Shaping a nanobody against a fission yeast metalloprotease

A histidine sits on a strand of our target, between a hydrophobic patch and a group of acidic side chains. The target is the ubiquitin and WLM domain-containing metalloprotease SPCC1442.07c of Schizosaccharomyces pombe, and our binder is a 112-residue nanobody. Every structure and outcome here is computed, and none is measured.

The target sequence: GSIYTFNELVVLDYPHKDRALRYLERLRDDTGIKKIMDSHRWTVPLLSEMDPAEHTRHDSKTLGLNHNQGAHIELRLRTDRYDGFRDYKTVKSTLIHQLTHNVHGEHDSSFWELFRQLTKEADAADLL

The starting nanobody: EVQLVESGGGLVQAGGSLRLSCVASGITSEARSLAWYRQPPGNERDWVATIFASVSVYADSVKGRFTVSRDNAKNTLYLQMNSLEPEDTATYYCWDYRYEIWGQGTLVTVSS

Modelled complex:
């Protein structure tokens, strides 16, 4: 398979962790995501879920993080610590947002231009 | 309020080993992403390793030689460095992705 992918998928030890893992696998194997990873030659060593408990203390609106230009990307998959999961389209869009941070750290015009481009690339791959 | 303090640096001969520590004041958990970076003299900071939960990922230049670990009871991040080479000479920093803070660094010098 392609080296432009997510190497390790890690979930936390909450109920339904098998579903959380399948969620990350679905994102890794998503045709649109695979296309943009290949086209931009991105390898992400670690893709993980974000701790749902974290938003109760500090930042309830943070849906994802990109550490060191893609060395580790975190995604908020859950709405709670039990069985609530966020909508796939929202999480996929968040992943594209985090991948944009591989190139642009700030949310300036260059960031949003690349984000729109990546979204279009992913959508186009889904239609083929 | 949150501080990171690195220690354990020093002078070591090529082929030697050294263990660095980073003590974090504040709450540390397995869900918190922590990393080691290094800055060689006159150069920019380079990522070395990241730990999240029980999974660690490494830069290619250190893979197989360095091991990151943590002890949540002691709020401490470790970097075990083996088979050291002169190119590993740098100031080593720990980084907390959540609070976006650096420690003050600890100098490692590897001589031939």
């Amino acid at each position: 398979g392609s080296i432009y992918t997510f190497n390790e998928l890690v979930v936390l030890d909450y109920p339904h962790k098998d579903r959380a893992l399948r969620y990350l696998e679905r994102l890794r194997d998503d045709t649109g995501i695979k296309k943009i990873m290949d086209s931009h030659r991105w390898t992400v060593p670690l893709l993980s879920e974000m701790d749902p408990a974290e938003h109760t203390r500090h930042d309830s609106k943070t849906l994802g993080l990109n550490h060191n230009q893609g060395a580790h990307i975190e995604l908020r998959l859950r709405t709670d610590r039990y069985d609530g999961f966020r909508d796939y389209k929202t999480v996929k869009s968040t992943l594209i947002h985090q991948l944009t941070h591989n190139v642009h750290g700030e949310h300036d015009s260059s960031f949003w231009e690349l984000f729109r481009q990546l979204t279009k690339e992913a959508d186009a791959a889904d239609l083929l | 309020e949150v501080q990171l303090v690195e220690s354990g640096g020093g002078l070591v001969q090529a082929g030697g080993s050294l263990r660095l520590s980073c003590v974090a004041s504040g709450i540390t958990s397995e869900a918190r992403s922590l990393a080691w970076y290094r800055q060689p003299p006159g150069n920019e900071r380079d990522w070395v390793a990241t730990i999240f939960a029980s999974v660690s990922v490494y830069a290619d230049s250190v893979k197989g030689r360095f091991t990151v670990s943590r002890d949540n009871a002691k709020n401490t991040l470790y970097l075990q460095m083996n088979s050291l080479e002169p190119e590993d000479t740098a100031t080593y920093y720990c980084w907390d992705y959540r609070y976006e803070i650096w420690g003050q660094g600890t100098l490692v010098t590897v001589s031939s």

We number sequentially along each chain, without an antibody numbering scheme. That histidine is the target's His72, and it hydrogen-bonds to Ser33 in CDR1, the nanobody's first binding loop. In CDR2, Phe52 rests against the target's Val10, Leu12, Ser48 and His72. CDR3 reaches the target's Glu54 and His67, while framework residues Tyr37 and Trp47 meet its Asn68. Each set of swaps goes into the best nanobody so far, which we call the working design.

Design 1. Introduced into the starting nanobody, arginine in place of Phe52 and asparagine in place of Tyr97 produce a loss in predicted binding. The original rings cover the target's Val10 and Leu12 patch and its His67, respectively. The variant has no reliable placement, so we can only suspect that a charge suits that patch poorly.

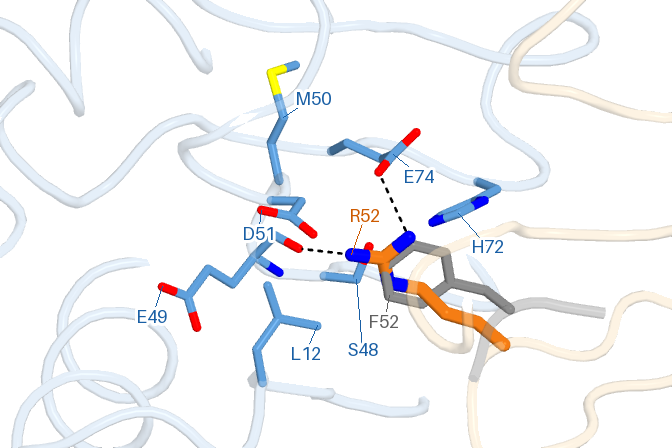
Arginine in place of Phe52 near target Leu12, Ser48 and His72, with the old side chain gray, the new one orange and target residues blue. Each close-up shows one of several predicted models, with close polar atoms joined by dashes; only those that persist from model to model count as bonds in the text.

Design 2. From what the model says, leucine in place of Ser33 and tryptophan in place of Val55 likely diminish binding. Leucine cannot supply serine's hydrogen bond to target His72, and tryptophan may be too bulky where valine meets target Val10. No dependable pose emerges to test either idea.

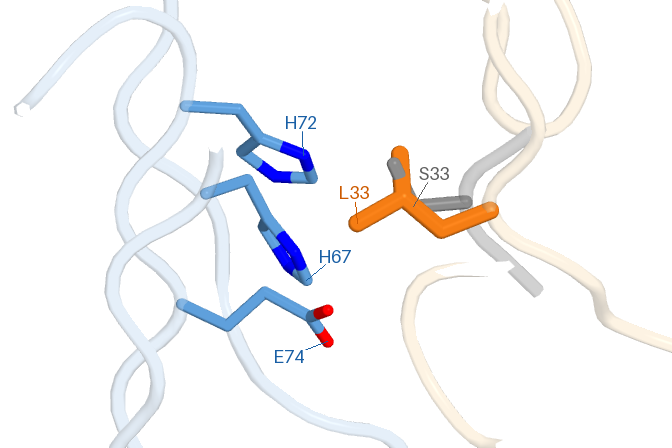
Leucine in place of Ser33, laid onto the earlier pose beside target His67, His72 and Glu74.

Design 3. Proline in place of Thr50, leucine in place of Phe52 and glutamate in place of Tyr97 are expected to lower affinity. Thr50 only grazes target His72, but proline could distort the CDR2 backbone, and two contacting rings disappear as well. Where this variant would sit is uncertain.

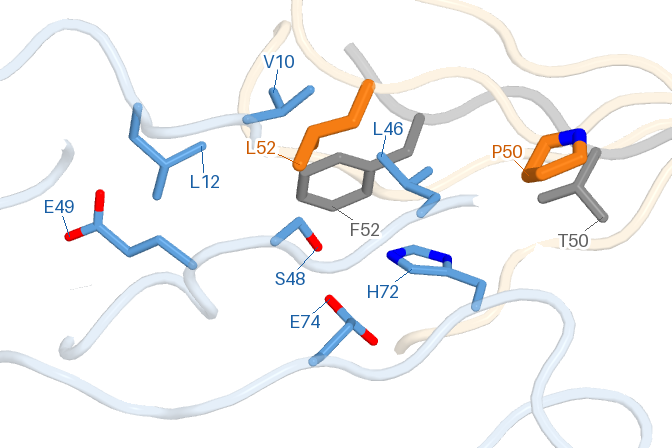
Leucine in place of Phe52 and proline in place of Thr50, with target Val10, Leu12 and His72.

Design 4. With leucine in place of Ser33, isoleucine in place of Phe52 and histidine in place of Tyr97, computed affinity declines relative to the working design. Both main partners of target His72 change at once, which may be the trouble, though we have no trustworthy complex to inspect.

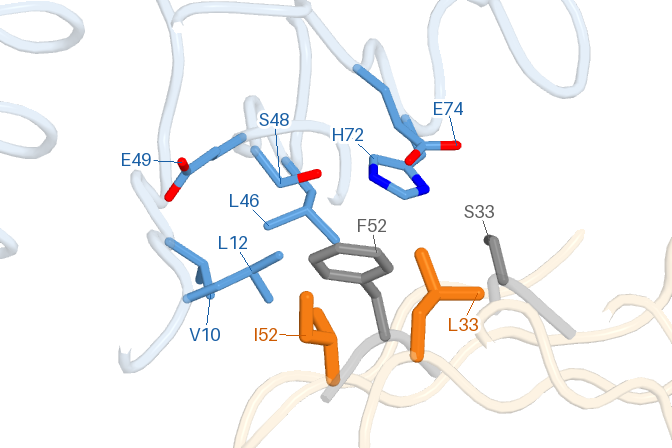
Isoleucine in place of Phe52 and leucine in place of Ser33, near target Val10, Ser48 and His72.

Design 5. Introduced into the working design, tyrosine in place of Ala31 and alanine in place of Tyr97 produce a gain in predicted binding. In CDR1, Ala31 touches target Leu12 and Asp51; tyrosine keeps Leu12 and hydrogen-bonds to the backbone of target Asp13. Ala97 still meets target His67, so that contact apparently needs no ring. Either swap could be responsible, and we carry both forward.

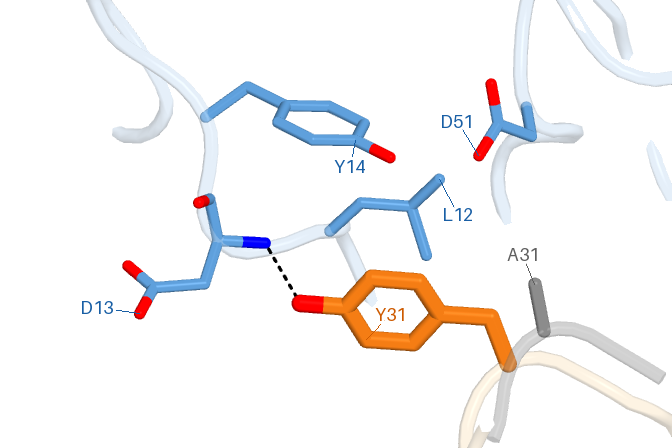
Tyrosine in place of Ala31, beside target Leu12, Asp13 and Asp51.

Design 6. The model suggests that isoleucine in place of Phe52, proline in place of Ala97 and arginine in place of Glu100 likely diminish binding. Ile52 reaches target Val10 and Leu46 but gives up Leu12, Ser48 and His72. In CDR3, Pro97 stays against target His67, while Arg100 forfeits glutamate's hydrogen bond to target His58. Added packing between binder Tyr31 and target Asp13 seems not to compensate.

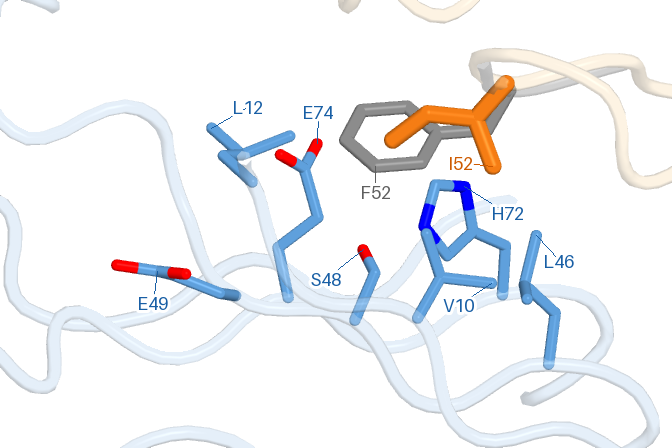
Isoleucine in place of Phe52, among target Val10, Leu12, Leu46 and His72.

Design 7. Histidine in place of Arg98 and tyrosine in place of Glu100 are expected to leave affinity about where it is. Arg98 here only brushes target Arg57, whereas histidine lies against target Leu65 and hydrogen-bonds to Glu74. Tyr100, however, loses the bond to target His58. Elsewhere, binder Tyr99 gains target His55 and binder Tyr37 leaves target Asn68. Gains and losses plausibly cancel, and we keep neither swap.

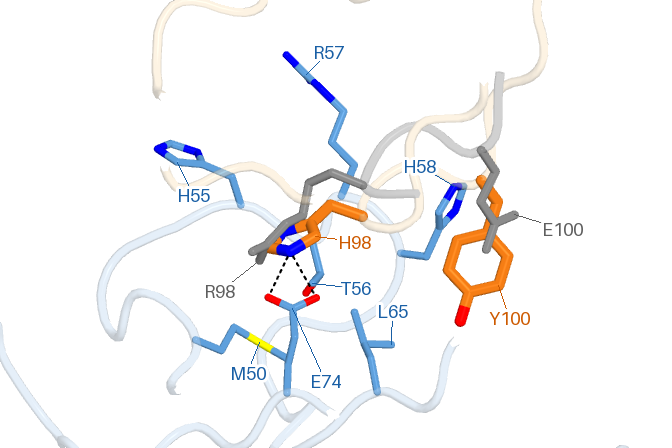
Histidine in place of Arg98 and tyrosine in place of Glu100, with target His58, Leu65 and Glu74.

Design 8. With aspartate in place of Ser33, serine in place of Phe52 and proline in place of Val55, computed affinity falls far below the working design's. No clear pose remains. Serine is probably too small and polar to cover the hydrophobic patch, and aspartate may be unwelcome near target Glu74.

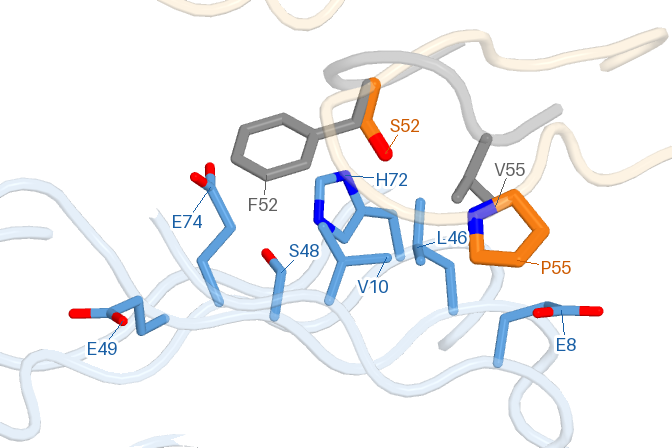
Serine in place of Phe52 and proline in place of Val55, laid onto the earlier pose near target Glu8, Val10 and His72.

Design 9. Introduced together, leucine in place of Phe52 and alanine in place of Val55 produce a large loss in predicted binding. Leucine keeps target Val10 and Leu12 but misses Ser48 and His72, and alanine gives up valine's packing against target Glu8 and Val10. The nanobody shifts: its Ser54 finds the backbone of target Asp13, but its Ser33 loses His72. These smaller side chains seem unable to hold the original fit.

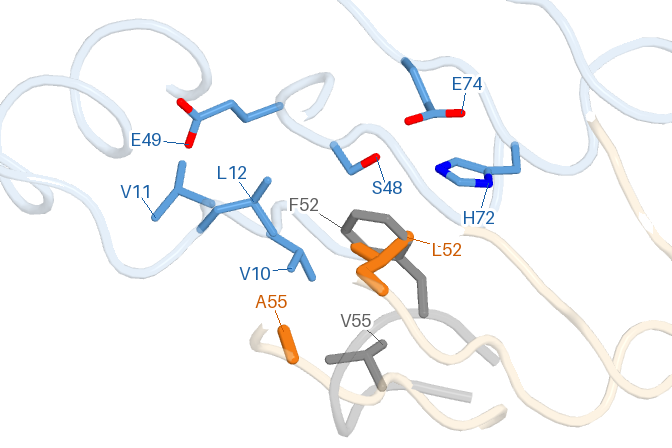
Leucine in place of Phe52 and alanine in place of Val55, beside target Val10, Leu12 and His72.

Design 10. According to the model, phenylalanine in place of Tyr31 and isoleucine in place of Arg98 likely diminish binding sharply. Phenylalanine lacks the hydroxyl that presumably bonds to target Asp13, and isoleucine removes a positive charge near an acidic surface. Without a credible pose, both explanations stay tentative.

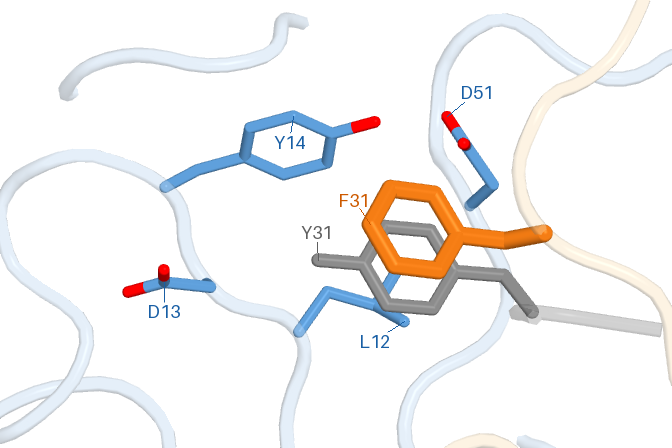
Phenylalanine in place of Tyr31, near target Leu12, Asp13 and Asp51.

Design 11. Asparagine in place of Ser33 and arginine in place of Phe52 are expected to lower affinity greatly. The model cannot settle on a complex. Asparagine can form hydrogen bonds but may not match serine's geometry at target His72, and arginine again brings charge to the hydrophobic patch.

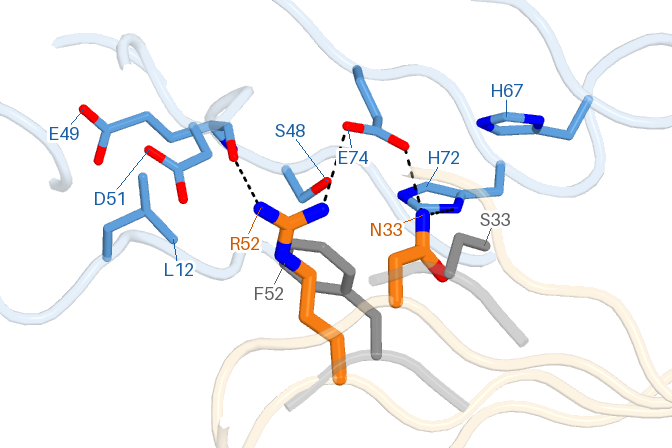
Arginine in place of Phe52 and asparagine in place of Ser33, with target Leu12, His72 and Glu74.

Design 12. With arginine in place of Tyr31 and asparagine in place of Trp95, computed affinity improves over the working design. Arg31 trades tyrosine's contacts at target Leu12 and Asp13 for a salt bridge to Asp51. In CDR3, Trp95 has no steady partner, and asparagine just skims target Asn68. The charge pair is a tempting explanation, but removing tryptophan may matter too. Both swaps go forward.

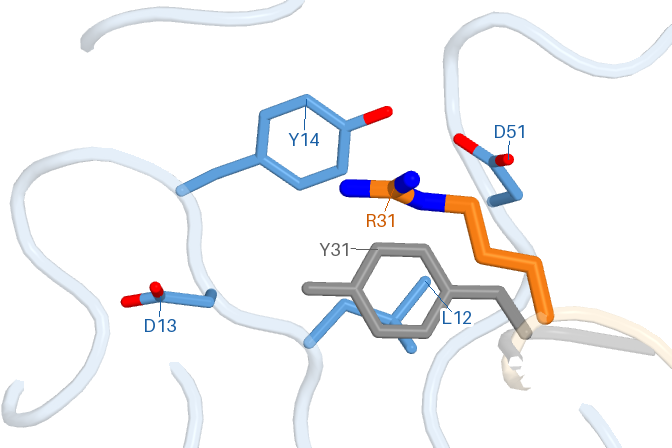
Arginine in place of Tyr31, beside target Leu12, Asp13 and Asp51.

Design 13. Introduced into the working design, isoleucine in place of Arg31 and tryptophan in place of Val55 produce a large loss in predicted binding. Isoleucine cannot form the bridge to target Asp51, and tryptophan may crowd target Glu8 and Val10, where valine fits. The variant's own placement is unresolved.

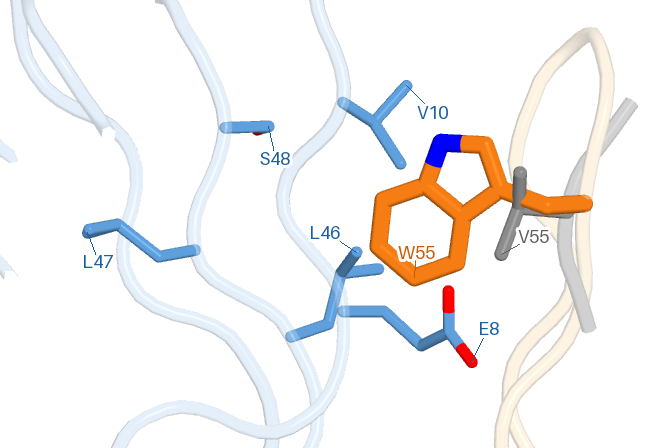
Tryptophan in place of Val55, laid onto the earlier pose by target Glu8, Val10 and Leu46.

Design 14. From what the model says, glycine in place of Arg31, histidine in place of Arg98 and arginine in place of Tyr99 likely enhance binding. Glycine surrenders the bridge to target Asp51, but neighbouring binder Arg32 gains one to target Glu54, perhaps because the loop can bend more freely. His98 replaces arginine's salt bridges to target Glu54 and Glu74 with hydrogen bonds and packing against both. Arg99 lets go of target Arg57, and binder Tyr37 loses a hydrogen bond to target Asn68. We carry all three swaps forward without knowing their separate shares.

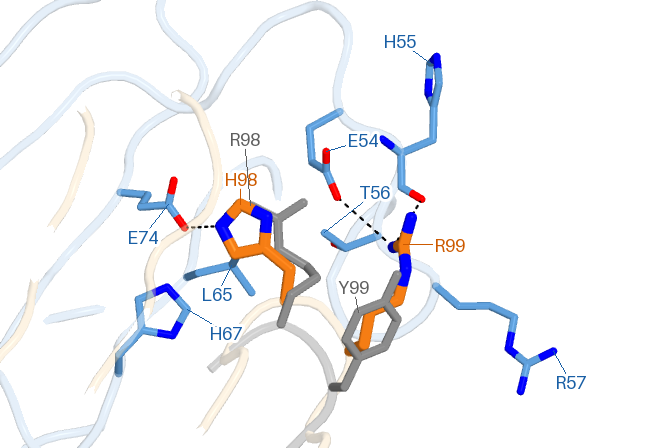
Histidine in place of Arg98 and arginine in place of Tyr99, with target Glu54, Arg57 and Glu74.

Design 15. Leucine in place of Phe52 and tyrosine in place of Arg99 are expected to lower affinity steeply. Tyrosine adds contacts that arginine lacks, resting on target His55 and Thr56 and bonding to the His55 backbone. Leucine meets target Val10 and Leu46 but abandons Leu12, Ser48 and His72, which makes the missing phenyl ring the likelier cause.

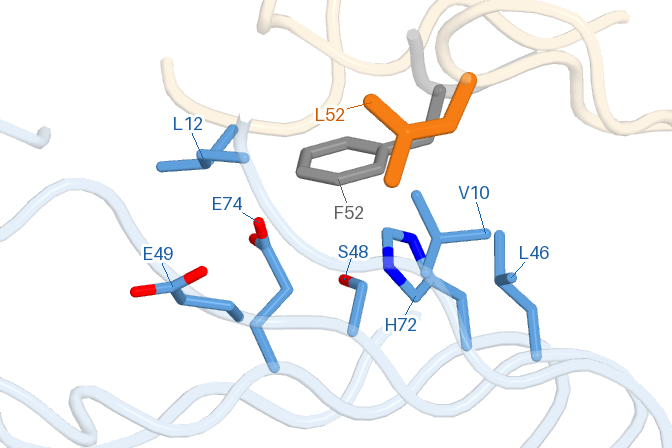
Leucine in place of Phe52, among target Val10, Leu12, Leu46 and His72.

Design 16. With isoleucine in place of Gly31 and tyrosine in place of Val57, computed affinity drops far below the working design's. In CDR2, Val57 nestles against target Glu8, Pro45 and Leu46, a spot that may be too tight for tyrosine. Neither new side chain finds a lasting contact. Binder Arg32 switches from target Glu54 to Asp51, and binder Ser33 loses its bond to target His72.

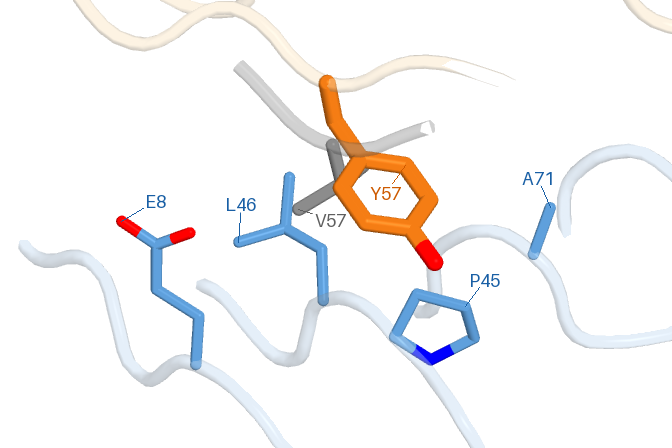
Tyrosine in place of Val57, near target Glu8, Pro45 and Leu46.

Design 17. Introduced together, tyrosine in place of Ser29, isoleucine in place of Ala53 and leucine in place of His98 produce a large loss in predicted binding. Tyr29 finds no partner, and although Ile53 gains packing against target Val10, binder Val57 slips off target Leu46. Leu98 meets target Leu65 but cannot hydrogen-bond to Glu54 or Glu74, plausibly the main cost.

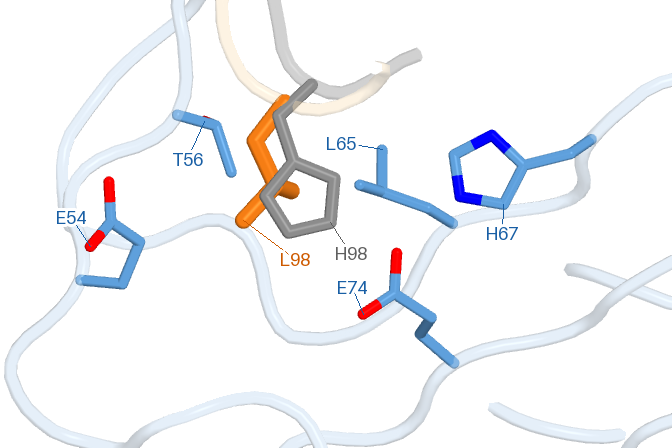
Leucine in place of His98, with target Glu54, Leu65 and Glu74.

Design 18. The model suggests that tyrosine in place of Ser33 and threonine in place of Ala53 likely diminish binding severely. Threonine, like alanine, hardly reaches the target. Tyr33 bonds to target Glu74 instead of His72, and binder Ala97 leaves target His67. Binder Arg32 moves from target Glu54 to Asp51, where nearby target Arg81 may repel it.

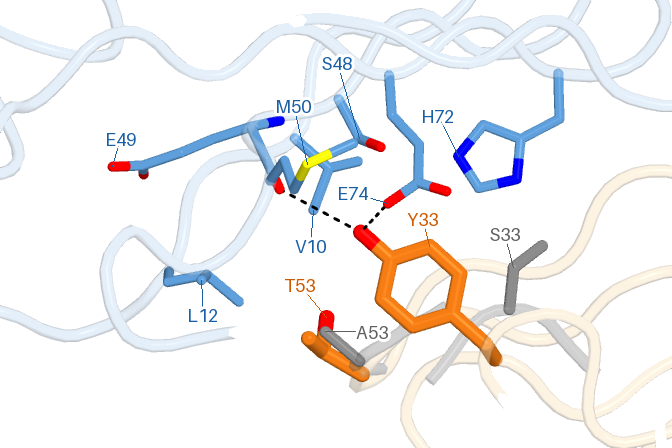
Tyrosine in place of Ser33 and threonine in place of Ala53, beside target Val10, His72 and Glu74.

Design 19. Leucine in place of Thr28 and isoleucine in place of Gly31 are expected to lower affinity. Neither CDR1 position makes firm contact before or after, yet target Glu54 loses both its salt bridge to binder Arg32 and its hydrogen bond to binder His98. The effect looks indirect, perhaps through the shape of the loop.

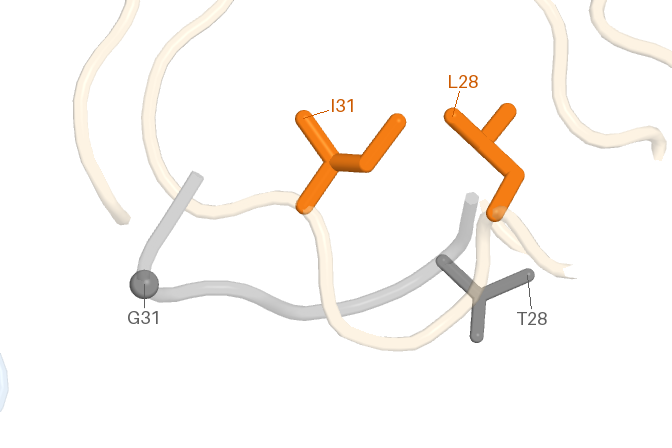
Isoleucine in place of Gly31 and leucine in place of Thr28, with the old binder laid onto the new pose.

The best overall is design 14, predicted to bind far better than the starting nanobody. It differs from the start by carrying Gly31, Asn95, Ala97, His98 and Arg99.

Its sequence: EVQLVESGGGLVQAGGSLRLSCVASGITSEGRSLAWYRQPPGNERDWVATIFASVSVYADSVKGRFTVSRDNAKNTLYLQMNSLEPEDTATYYCNDAHREIWGQGTLVTVSS

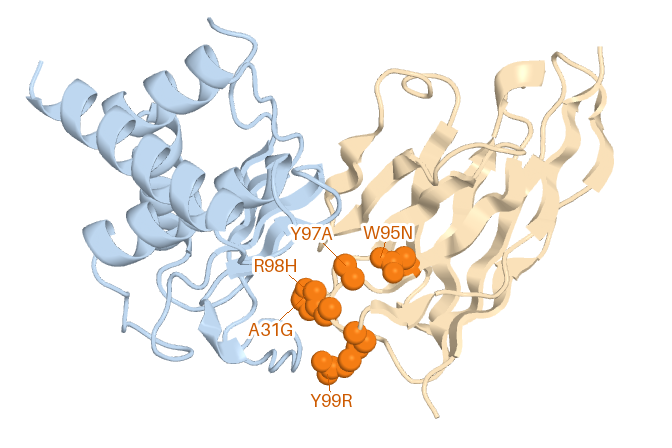
The whole final complex, with the target pale blue, the binder pale orange and the side chains that differ from the start as orange spheres.

So what does this target want? Swaps always come in groups here, so each preference is an inference. On the target's strands, the predictions favor a phenyl ring at binder position 52, spanning Val10, Leu12, Ser48 and His72, and a small serine at 33 to bond with that histidine. Compact valines at 55 and 57 cover the surface around target Glu8, while binder Tyr37 and Trp47 rest against target Asn68.

On the acidic side, they favor polar partners: histidine at binder position 98 between target Glu54 and Glu74, and arginine at 32 paired with Glu54. Glutamate at 100 bonds to target His58, and alanine at 97 suffices against target His67. Binder position 31 accepts residues as different as tyrosine, arginine and glycine, seemingly through either a polar contact or freedom for the loop.

The predictions disfavor every design that replaces binder Phe52, Ser33, Val55 or Val57, and every one that brings a large, purely hydrophobic side chain to 31 or 98. They favor keeping the close fit around the target's His72 while refining the polar contacts beside it.